A binder to this BrnT family toxin from the Terrabacteria group faces a mixed chemical problem. The site combines strands rich in leucine and valine with loops that carry acidic side chains and glycines, so nonpolar surface lies beside groups that are costly to take out of water.

Target sequence: MGGVALVRLPVAYKWNRTYTLRMRIEWDQRKNRANVRKHQLDFADAWKVFLRPLLVALDERSGLEFPEDRLIGIGMLDETRNVVIVFTELNEDVIRVISLRKALAHERERYQEAFRDEFGSV

Starting antibody Fv: VH: QVQLVQSGAEVKKPGASVKVSCKAFGYTSLLFTIHWVRQAPGQGLEWVGWILMMFGVTNYAQKFQGRVTMTRDTSISTAYMELSRLRSDDTAVYYCARRKGDTNALAIWGQGTMVTVSS VL: DIQMTQSPSSVSASVGDRVTIACRASESISSYLNWYQQRPGKAPQLLIYAASSLQSGVPSRFSGSGSGTDFTLTINSLQPEDFATYYCQQSRSYPKTFGGGTKLEIK

The two are predicted to dock like this:
Amino acid sequence: MGGVALVRLPVAYKWNRTYTLRMRIEWDQRKNRANVRKHQLDFADAWKVFLRPLLVALDERSGLEFPEDRLIGIGMLDETRNVVIVFTELNEDVIRVISLRKALAHERERYQEAFRDEFGSV
Amino acid sequence: QVQLVQSGAEVKKPGASVKVSCKAFGYTSLLFTIHWVRQAPGQGLEWVGWILMMFGVTNYAQKFQGRVTMTRDTSISTAYMELSRLRSDDTAVYYCARRKGDTNALAIWGQGTMVTVSS
Amino acid sequence: DIQMTQSPSSVSASVGDRVTIACRASESISSYLNWYQQRPGKAPQLLIYAASSLQSGVPSRFSGSGSGTDFTLTINSLQPEDFATYYCQQSRSYPKTFGGGTKLEIK
Repeated sequence: MGGVALVRLPVAYKWNRTYTLRMRIEWDQRKNRANVRKHQLDFADAWKVFLRPLLVALDERSGLEFPEDRLIGIGMLDETRNVVIVFTELNEDVIRVISLRKALAHERERYQEAFRDEFGSV
Repeated sequence: QVQLVQSGAEVKKPGASVKVSCKAFGYTSLLFTIHWVRQAPGQGLEWVGWILMMFGVTNYAQKFQGRVTMTRDTSISTAYMELSRLRSDDTAVYYCARRKGDTNALAIWGQGTMVTVSS
Repeated sequence: DIQMTQSPSSVSASVGDRVTIACRASESISSYLNWYQQRPGKAPQLLIYAASSLQSGVPSRFSGSGSGTDFTLTINSLQPEDFATYYCQQSRSYPKTFGGGTKLEIK
């Protein structure tokens, strides 16, 4: 049985504006333990990534290595830590976290470029 | 109660564009995908693509790449599919649908929107 | 693209009959096969997902079987409301392709 966190998320119409969105985040605890050992990041903190602007794309391995649609997000764990999160959308506002790690240099650059394009120099 | 309600029938001339809407009711968040599937009269079903409502991420069938654009308005929980450079063989009922969890099966369907392309 | 072939293209049967519809994939799709029912003038409705799992609210007279490339939808004790067209769909790979359909006429 994996971990579960119930989170109230803002709907991201504007990055300084928040309103409540119900979402559940779940994970496989064996995978979380491996993630903590490898990346020093705990899936229990993953909800924080969804509270901040998140650049999301389809994981191109979807429909090849695994049948489900997996999403790759580049976002912020807090004001300073740029991270990559791999997750899948299940149903009824449920997300399953698969991986959480620090962003590499090129991923941070991509995030900053997309952020400037979407929000200007804020 | 979860449901999808689509815009009304459209009649278009070849070369024009059409934009079909799909409003989602009964969801507590925008963290879901809307799939588009079409059906020509008397024919089977053809997957067009999907859009993830919250983030606007899209995935199009290659056949439609370059002619289809999927967008959404998160403030009204509405997805849109726009098909440009219409041809007579684009005449079809266009459905929006929501998948069931991690199965990729389409469990909830809109009522369909008939798009007729004729001279 | 994975090709999905359904057979037969149409079938006539009587109320109470057992009907079997076949679906074949051009390459293995494991168990990522879904079945839909479409009544005339209506949107499709999900019957079976993951080859054999019955969607909520679907009568137990419907069942699915198969894995890999060969799949079967079975309707036991056919009812008048089962008059419809049935579609299989692979959901393993993009694009998510459908079979050509099987029209079931109740007679």

Every structure and outcome here comes from computation rather than measurement. Numbering is sequential along each chain. Binder residues are marked VH or VL, and unmarked residues belong to the target.

## Step 1: VH 28 and VL 32

The changes are histidine in place of VH Thr28, which hydrogen-bonds to Asp93, and leucine in place of VL Tyr32, which rests against Pro67. With both applied, binding is presumably reduced. The complex cannot be modelled reliably, so the cause is unclear, and the start remains the running best.

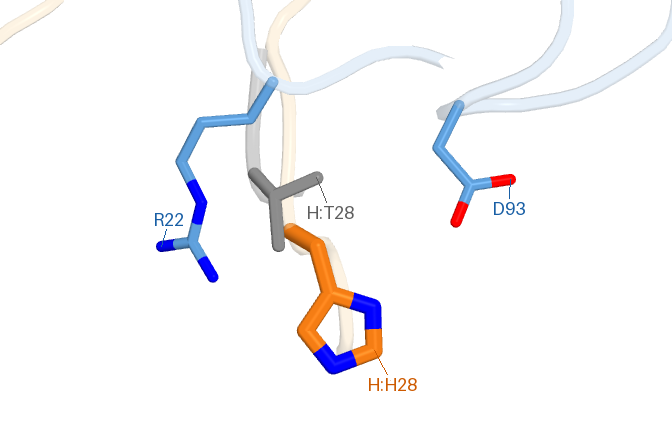
Histidine (orange) in place of VH Thr28 (gray), with target Arg22 and Asp93 (blue). Here and below, any dashes link polar atoms that lie close in one sampled model; only those that persist from model to model count as bonds in the text.

## Step 2: VH 32 and 33

Aspartate goes in place of VH Phe32 and isoleucine in place of VH Thr33, both of which graze Glu89. This variant's predicted affinity sinks far below the running best. No dependable pose emerges, though an added acid may be unwelcome near the target's glutamates.

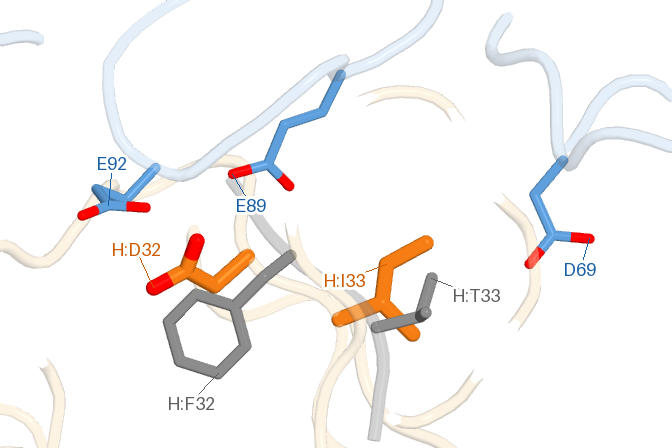
Aspartate and isoleucine in place of VH Phe32 and VH Thr33, with Asp69, Glu89 and Glu92.

## Step 3: VH 104

Tyrosine goes in place of VH Asn104, which hydrogen-bonds to the Pro67 backbone. For this binder, the change is predicted to help binding, and it is kept. The tyrosine lies against Glu68 and Asp69 and bonds to the Asp69 backbone. Broader coverage of that loop may be useful in this setting.

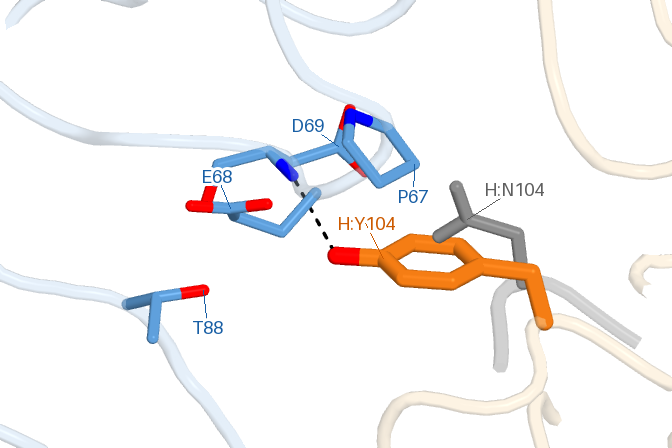
Tyrosine in place of VH Asn104, with Pro67, Glu68 and Asp69.

## Step 4: VH 54 and VL 94

Leucine goes in place of VH Met54, which has no stable contact, and arginine in place of VL Tyr94, which touches Ser62, Gly63 and Asp69. The expected effect on affinity is beneficial, and both carry forward. The leucine brushes Tyr13 and Leu21. The arginine keeps a backbone bond to Gly63 and trades the tyrosine's Asp69 hydrogen bond for bonds to the Glu60 and Ser62 backbone. Its hydrogen-bond donors plausibly suit this loop's carbonyls, but neither change is tested alone.

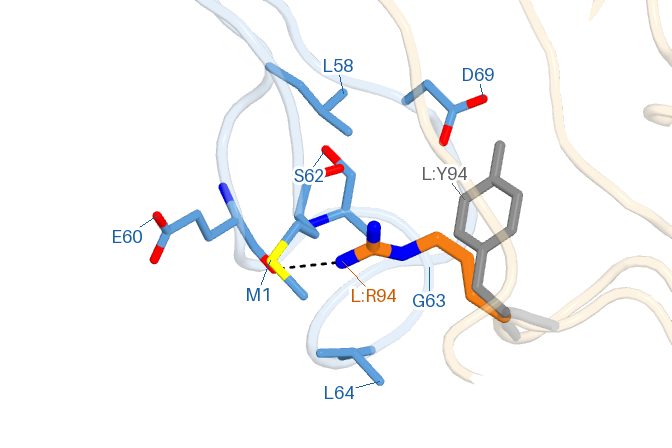
Arginine in place of VL Tyr94, with Glu60, Ser62, Gly63 and Asp69.

## Step 5: VH 31

Asparagine goes in place of VH Leu31, which nestles among Met23, Glu89, Asp93 and Ile95. In the model, this change strongly disfavors binding and is dropped. Asparagine still touches Met23 and bonds to the Val94 backbone, but a polar amide probably cannot replace the lost nonpolar packing.

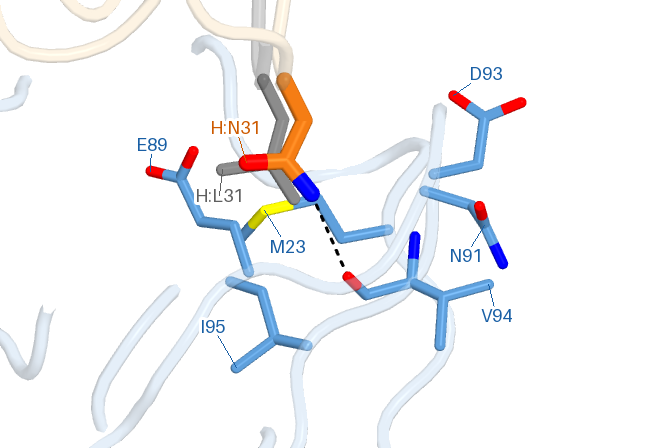
Asparagine in place of VH Leu31, with Met23, Val94 and Ile95.

## Step 6: VH 32 and 33

Aspartate goes in place of VH Phe32, which skims Glu89, and asparagine in place of VH Thr33, which now hydrogen-bonds to it. With these applied, predicted binding is reduced, and neither is kept. The aspartate sits near Glu92, and the asparagine finds no lasting partner. Charge repulsion, the lost bond or both may be responsible.

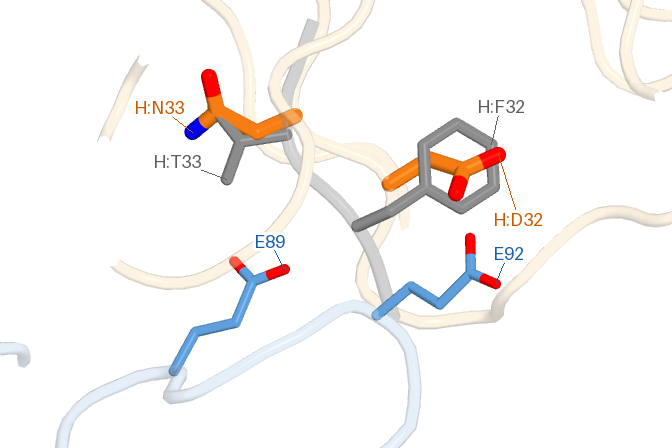
Aspartate and asparagine in place of VH Phe32 and VH Thr33, with Glu89 and Glu92.

## Step 7: VH 50 and VL 93

Lysine goes in place of VH Trp50, which contacts Leu58 and Asp69, and tyrosine in place of VL Ser93, which just reaches Gly63. Computed affinity rises above the running best, and both changes are adopted. The lysine forms a salt bridge with Asp69 and the tyrosine leans on Leu64, although VH Arg99 loses its bridge to Glu89. Either new contact could explain the gain.

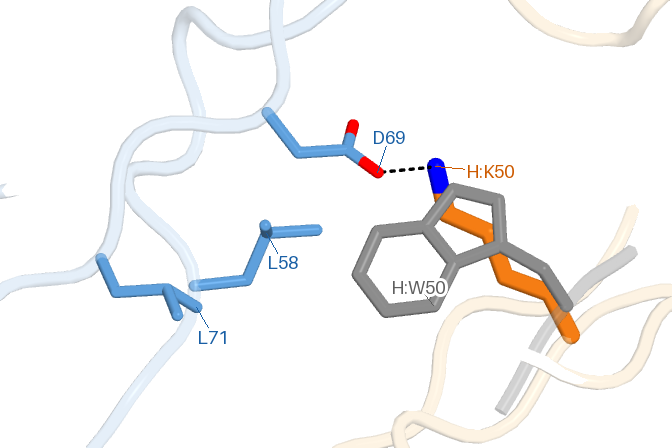
Lysine in place of VH Trp50, with Leu58, Asp69 and Leu71.

## Step 8: VH 27 and 55

Isoleucine goes in place of both VH Tyr27, which has no consistent partner, and VH Phe55, which covers Val56 and Phe87. The pair is predicted to hinder binding greatly and is discarded. VH Ile27 meets Glu92, VH Ile55 meets Val56 and Ala57, and the pose shifts, with neighboring contacts to Leu71 and Val56 lost. The strands may need the broad aromatic ring, though the two effects cannot be separated.

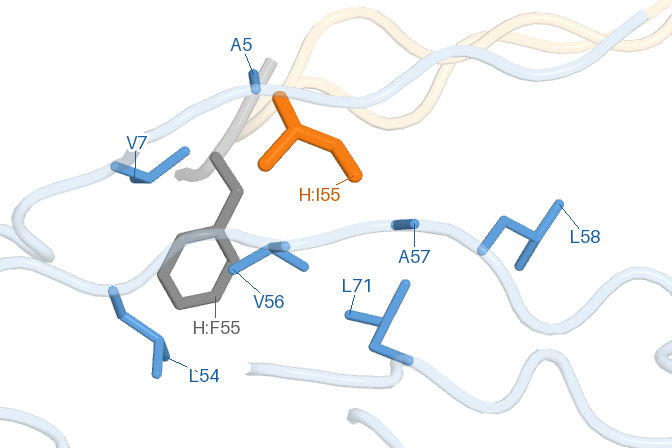
Isoleucine in place of VH Phe55, with Val56, Ala57 and Leu71.

## Step 9: VH 30

Tryptophan goes in place of VH Leu30, which touches Tyr19. No effect on affinity is expected, and leucine stays. The tryptophan makes no persistent contact, suggesting that the Tyr19 contact contributes little.

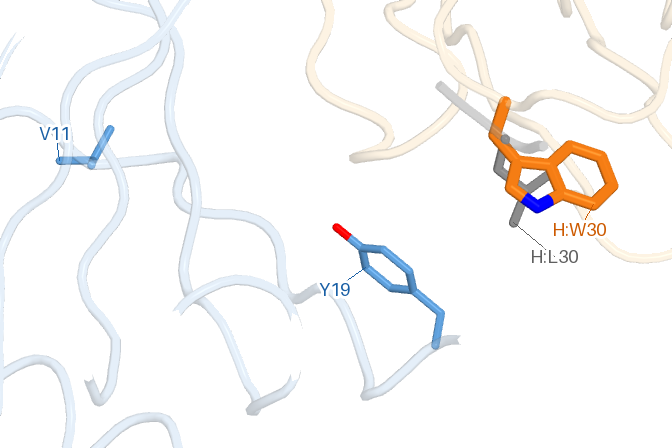
Tryptophan in place of VH Leu30, with Val11 and Tyr19.

## Step 10: VL 93 and 94

Serine goes in place of VL Tyr93, which contacts Leu64, and tyrosine in place of VL Arg94, which bonds to the backbone of Glu60, Ser62 and Gly63. This double reversion strongly disfavors modelled binding and is dropped. The serine bonds to the Gly63 backbone and the tyrosine to Asp69, apparently a poor exchange for the Leu64 packing and the arginine's hold on the loop.

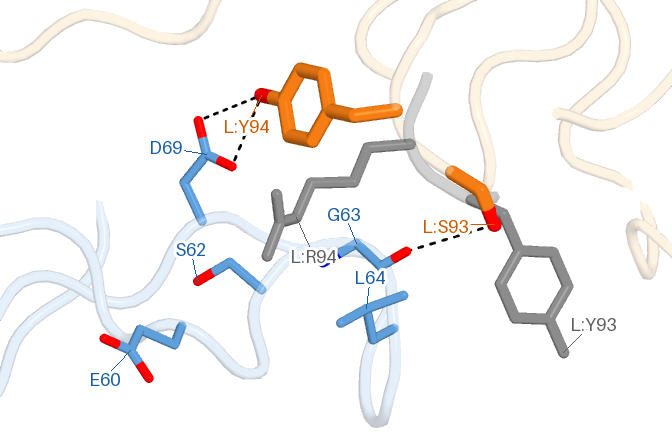
Serine and tyrosine in place of VL Tyr93 and VL Arg94, with Glu60, Gly63, Leu64 and Asp69.

## Step 11: VH 104 and VL 93

Arginine goes in place of VH Tyr104, which lies on Glu68 and Asp69, and phenylalanine in place of VL Tyr93, on Leu64. With both applied, binding is presumably maintained, and the running best stands. The arginine touches Pro67 and bonds to its backbone, while the phenylalanine only brushes Gly63 and Leu64. New bonds from VH Arg99 to Leu90 and VH Gly101 to Glu92 may offset the lost packing.

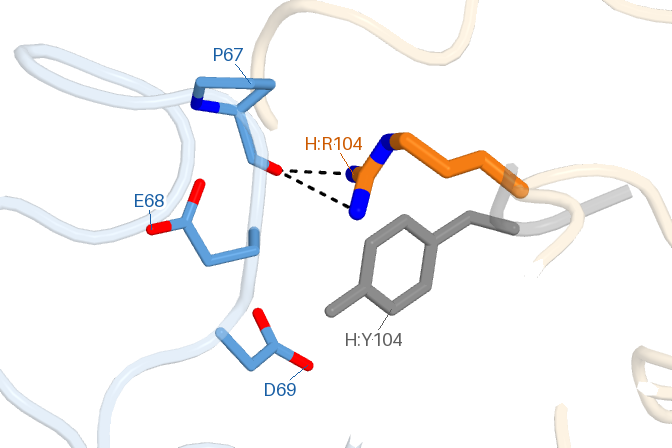
Arginine in place of VH Tyr104, with Pro67, Glu68 and Asp69.

## Step 12: VH 50 and VL 96

Tryptophan goes in place of VH Lys50, the partner of Asp69, and arginine in place of VL Lys96, which has no regular contact. Predicted affinity stays level with the running best, so neither is adopted. The tryptophan covers Leu58 and Asp69, and the arginine takes over the salt bridge, which may be an equivalent way to engage this acid.

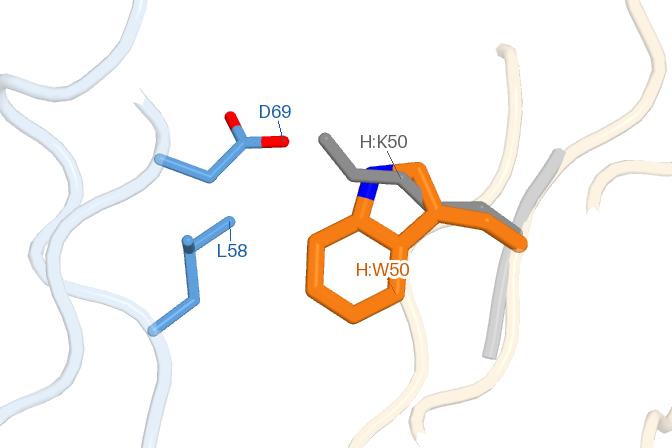
Tryptophan in place of VH Lys50, with Leu58 and Asp69.

## Step 13: VH 50

Tryptophan in place of VH Lys50 now comes alone, removing the Asp69 salt bridge. The change is computed to be binding-neutral, and lysine stays. Packing against Leu58 and Asp69, with a restored bridge from VH Arg99 to Glu89, seems to compensate. This points to VL Tyr93 as the likelier source of the gain in step 7.

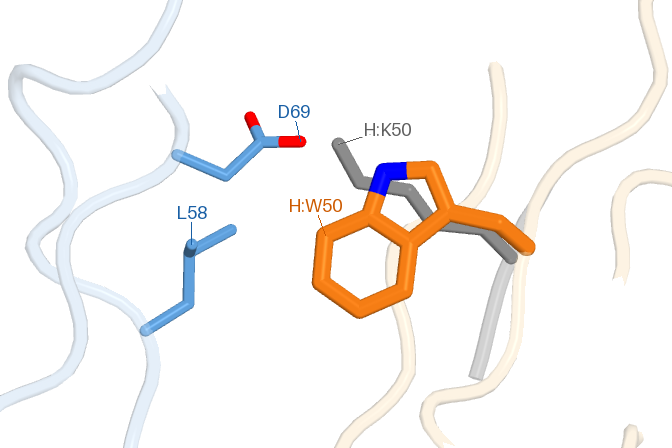
Tryptophan in place of VH Lys50, with Leu58 and Asp69.

## Step 14: VH 50 and 99

Valine goes in place of VH Lys50, which pairs with Asp69, and lysine in place of VH Arg99, which bonds to the Glu89 backbone. The expected effect on affinity is detrimental, and both are dropped. VH Lys99 bridges to Glu89, but the valine makes no stable contact. It may be too short to reach Asp69 as lysine and tryptophan do, though losing the arginine could also matter.

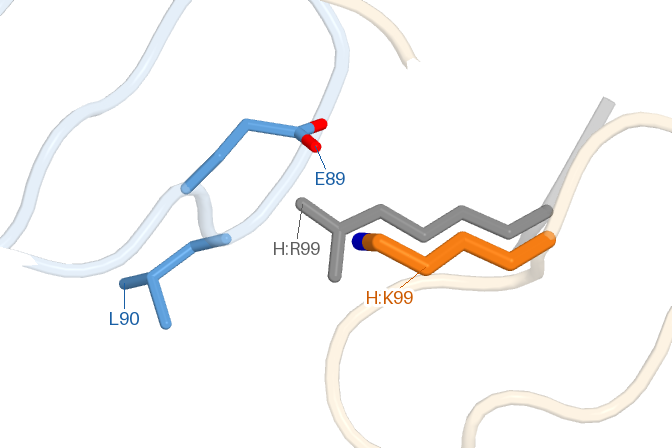
Lysine in place of VH Arg99, with Glu89 and Leu90.

## Step 15: VH 104

The only change is arginine in place of VH Tyr104, which contacts Glu68 and Asp69. It has a neutral influence on predicted binding and is not kept. The arginine settles against Pro67 and VH Gly101 bonds to Glu92, apparently an even trade.

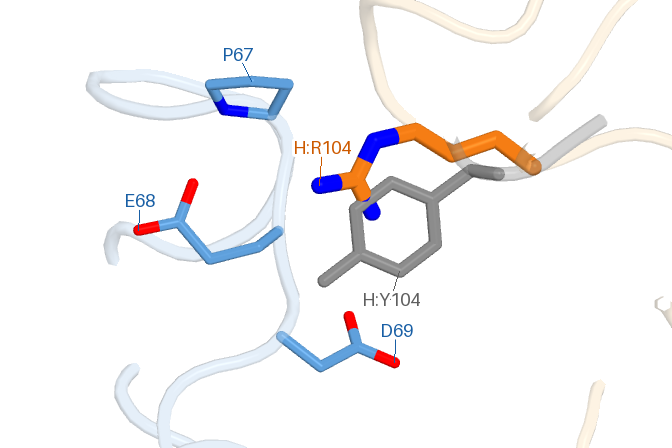
Arginine in place of VH Tyr104, with Pro67, Glu68 and Asp69.

## Step 16: VH 104

Asparagine goes back in place of VH Tyr104, which still lies on Glu68 and Asp69. With this applied, predicted binding is enhanced, giving a new running best. The asparagine scarcely reaches Pro67, but VH Arg99 bonds to the Leu90 backbone and VH Gly101 to Glu92. Both bonds also appear in step 11 without a gain, so the contacts do not fully explain the result. The contrast with step 3 suggests that the preference here depends on the changes adopted in between.

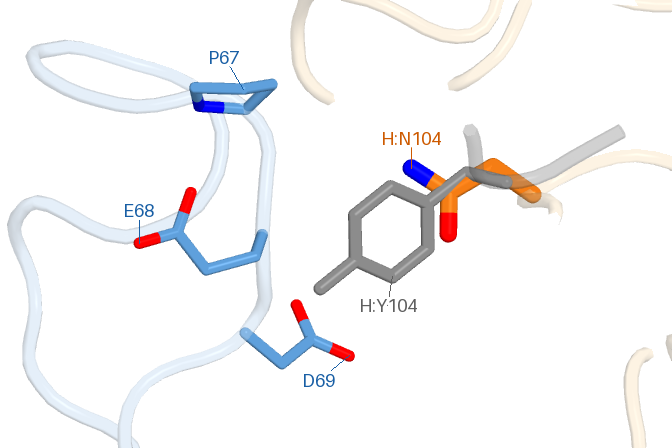
Asparagine in place of VH Tyr104, with Pro67, Glu68 and Asp69.

## Step 17: VH 50 and VL 93

Tryptophan goes in place of VH Lys50, bridged to Asp69, and serine in place of VL Tyr93, now only lightly touching Gly63 and Leu64. Computed affinity sinks below the running best, which is retained. The tryptophan again covers Leu58 and Asp69, and the serine merely grazes Gly63. Given step 13, losing the tyrosine is the likelier cause, although the residue at VH 104 differs between the two comparisons.

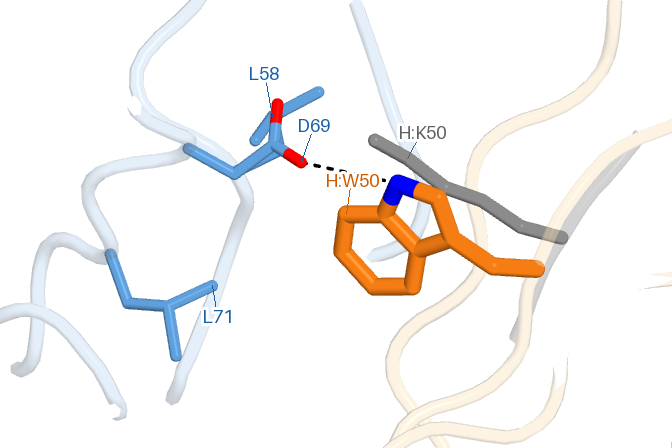
Tryptophan in place of VH Lys50, with Leu58, Asp69 and Leu71.

## The best design

The step 16 variant ranks highest, with a confidently modelled interface and predicted binding far better than the start. It differs from the start by VH Lys50, VH Leu54, VL Tyr93 and VL Arg94.

Final sequence: VH: QVQLVQSGAEVKKPGASVKVSCKAFGYTSLLFTIHWVRQAPGQGLEWVGKILMLFGVTNYAQKFQGRVTMTRDTSISTAYMELSRLRSDDTAVYYCARRKGDTNALAIWGQGTMVTVSS VL: DIQMTQSPSSVSASVGDRVTIACRASESISSYLNWYQQRPGKAPQLLIYAASSLQSGVPSRFSGSGSGTDFTLTINSLQPEDFATYYCQQSRYRPKTFGGGTKLEIK

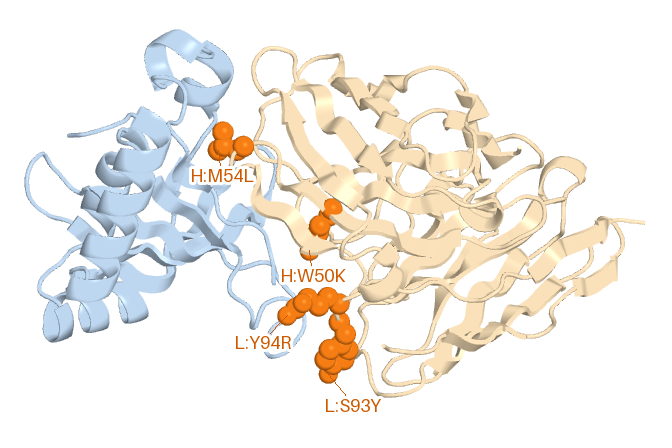
The final complex, with the target pale blue, the binder pale orange and side chains that differ from the start as orange spheres.

## What this target wants

The predictions favor nonpolar side chains over the strands. The clearest case is leucine at VH 31, against Ile95. Phenylalanine at VH 55, tested only in a pair, covers Val56, Leu71 and Phe87, flanked by VH Leu52 and VH Val57.

Along the loop from Glu60 to Leu64, they favor an aromatic ring at VL 93 together with arginine at VL 94 to donate hydrogen bonds to the backbone. Asp69 accepts either lysine or tryptophan at VH 50, while VH Arg98 pairs with Glu92 and VH Arg99 bonds to the nearby backbone. VH 30 tolerates a larger residue, and VH 104 is worth retesting whenever its surroundings change.

The predictions argue against asparagine at VH 31 and against restoring the starting residues at VL 93 and 94 together. On the less certain evidence of paired changes, they also disfavor an acid at VH 32, isoleucine at VH 55 and a short side chain at VH 50.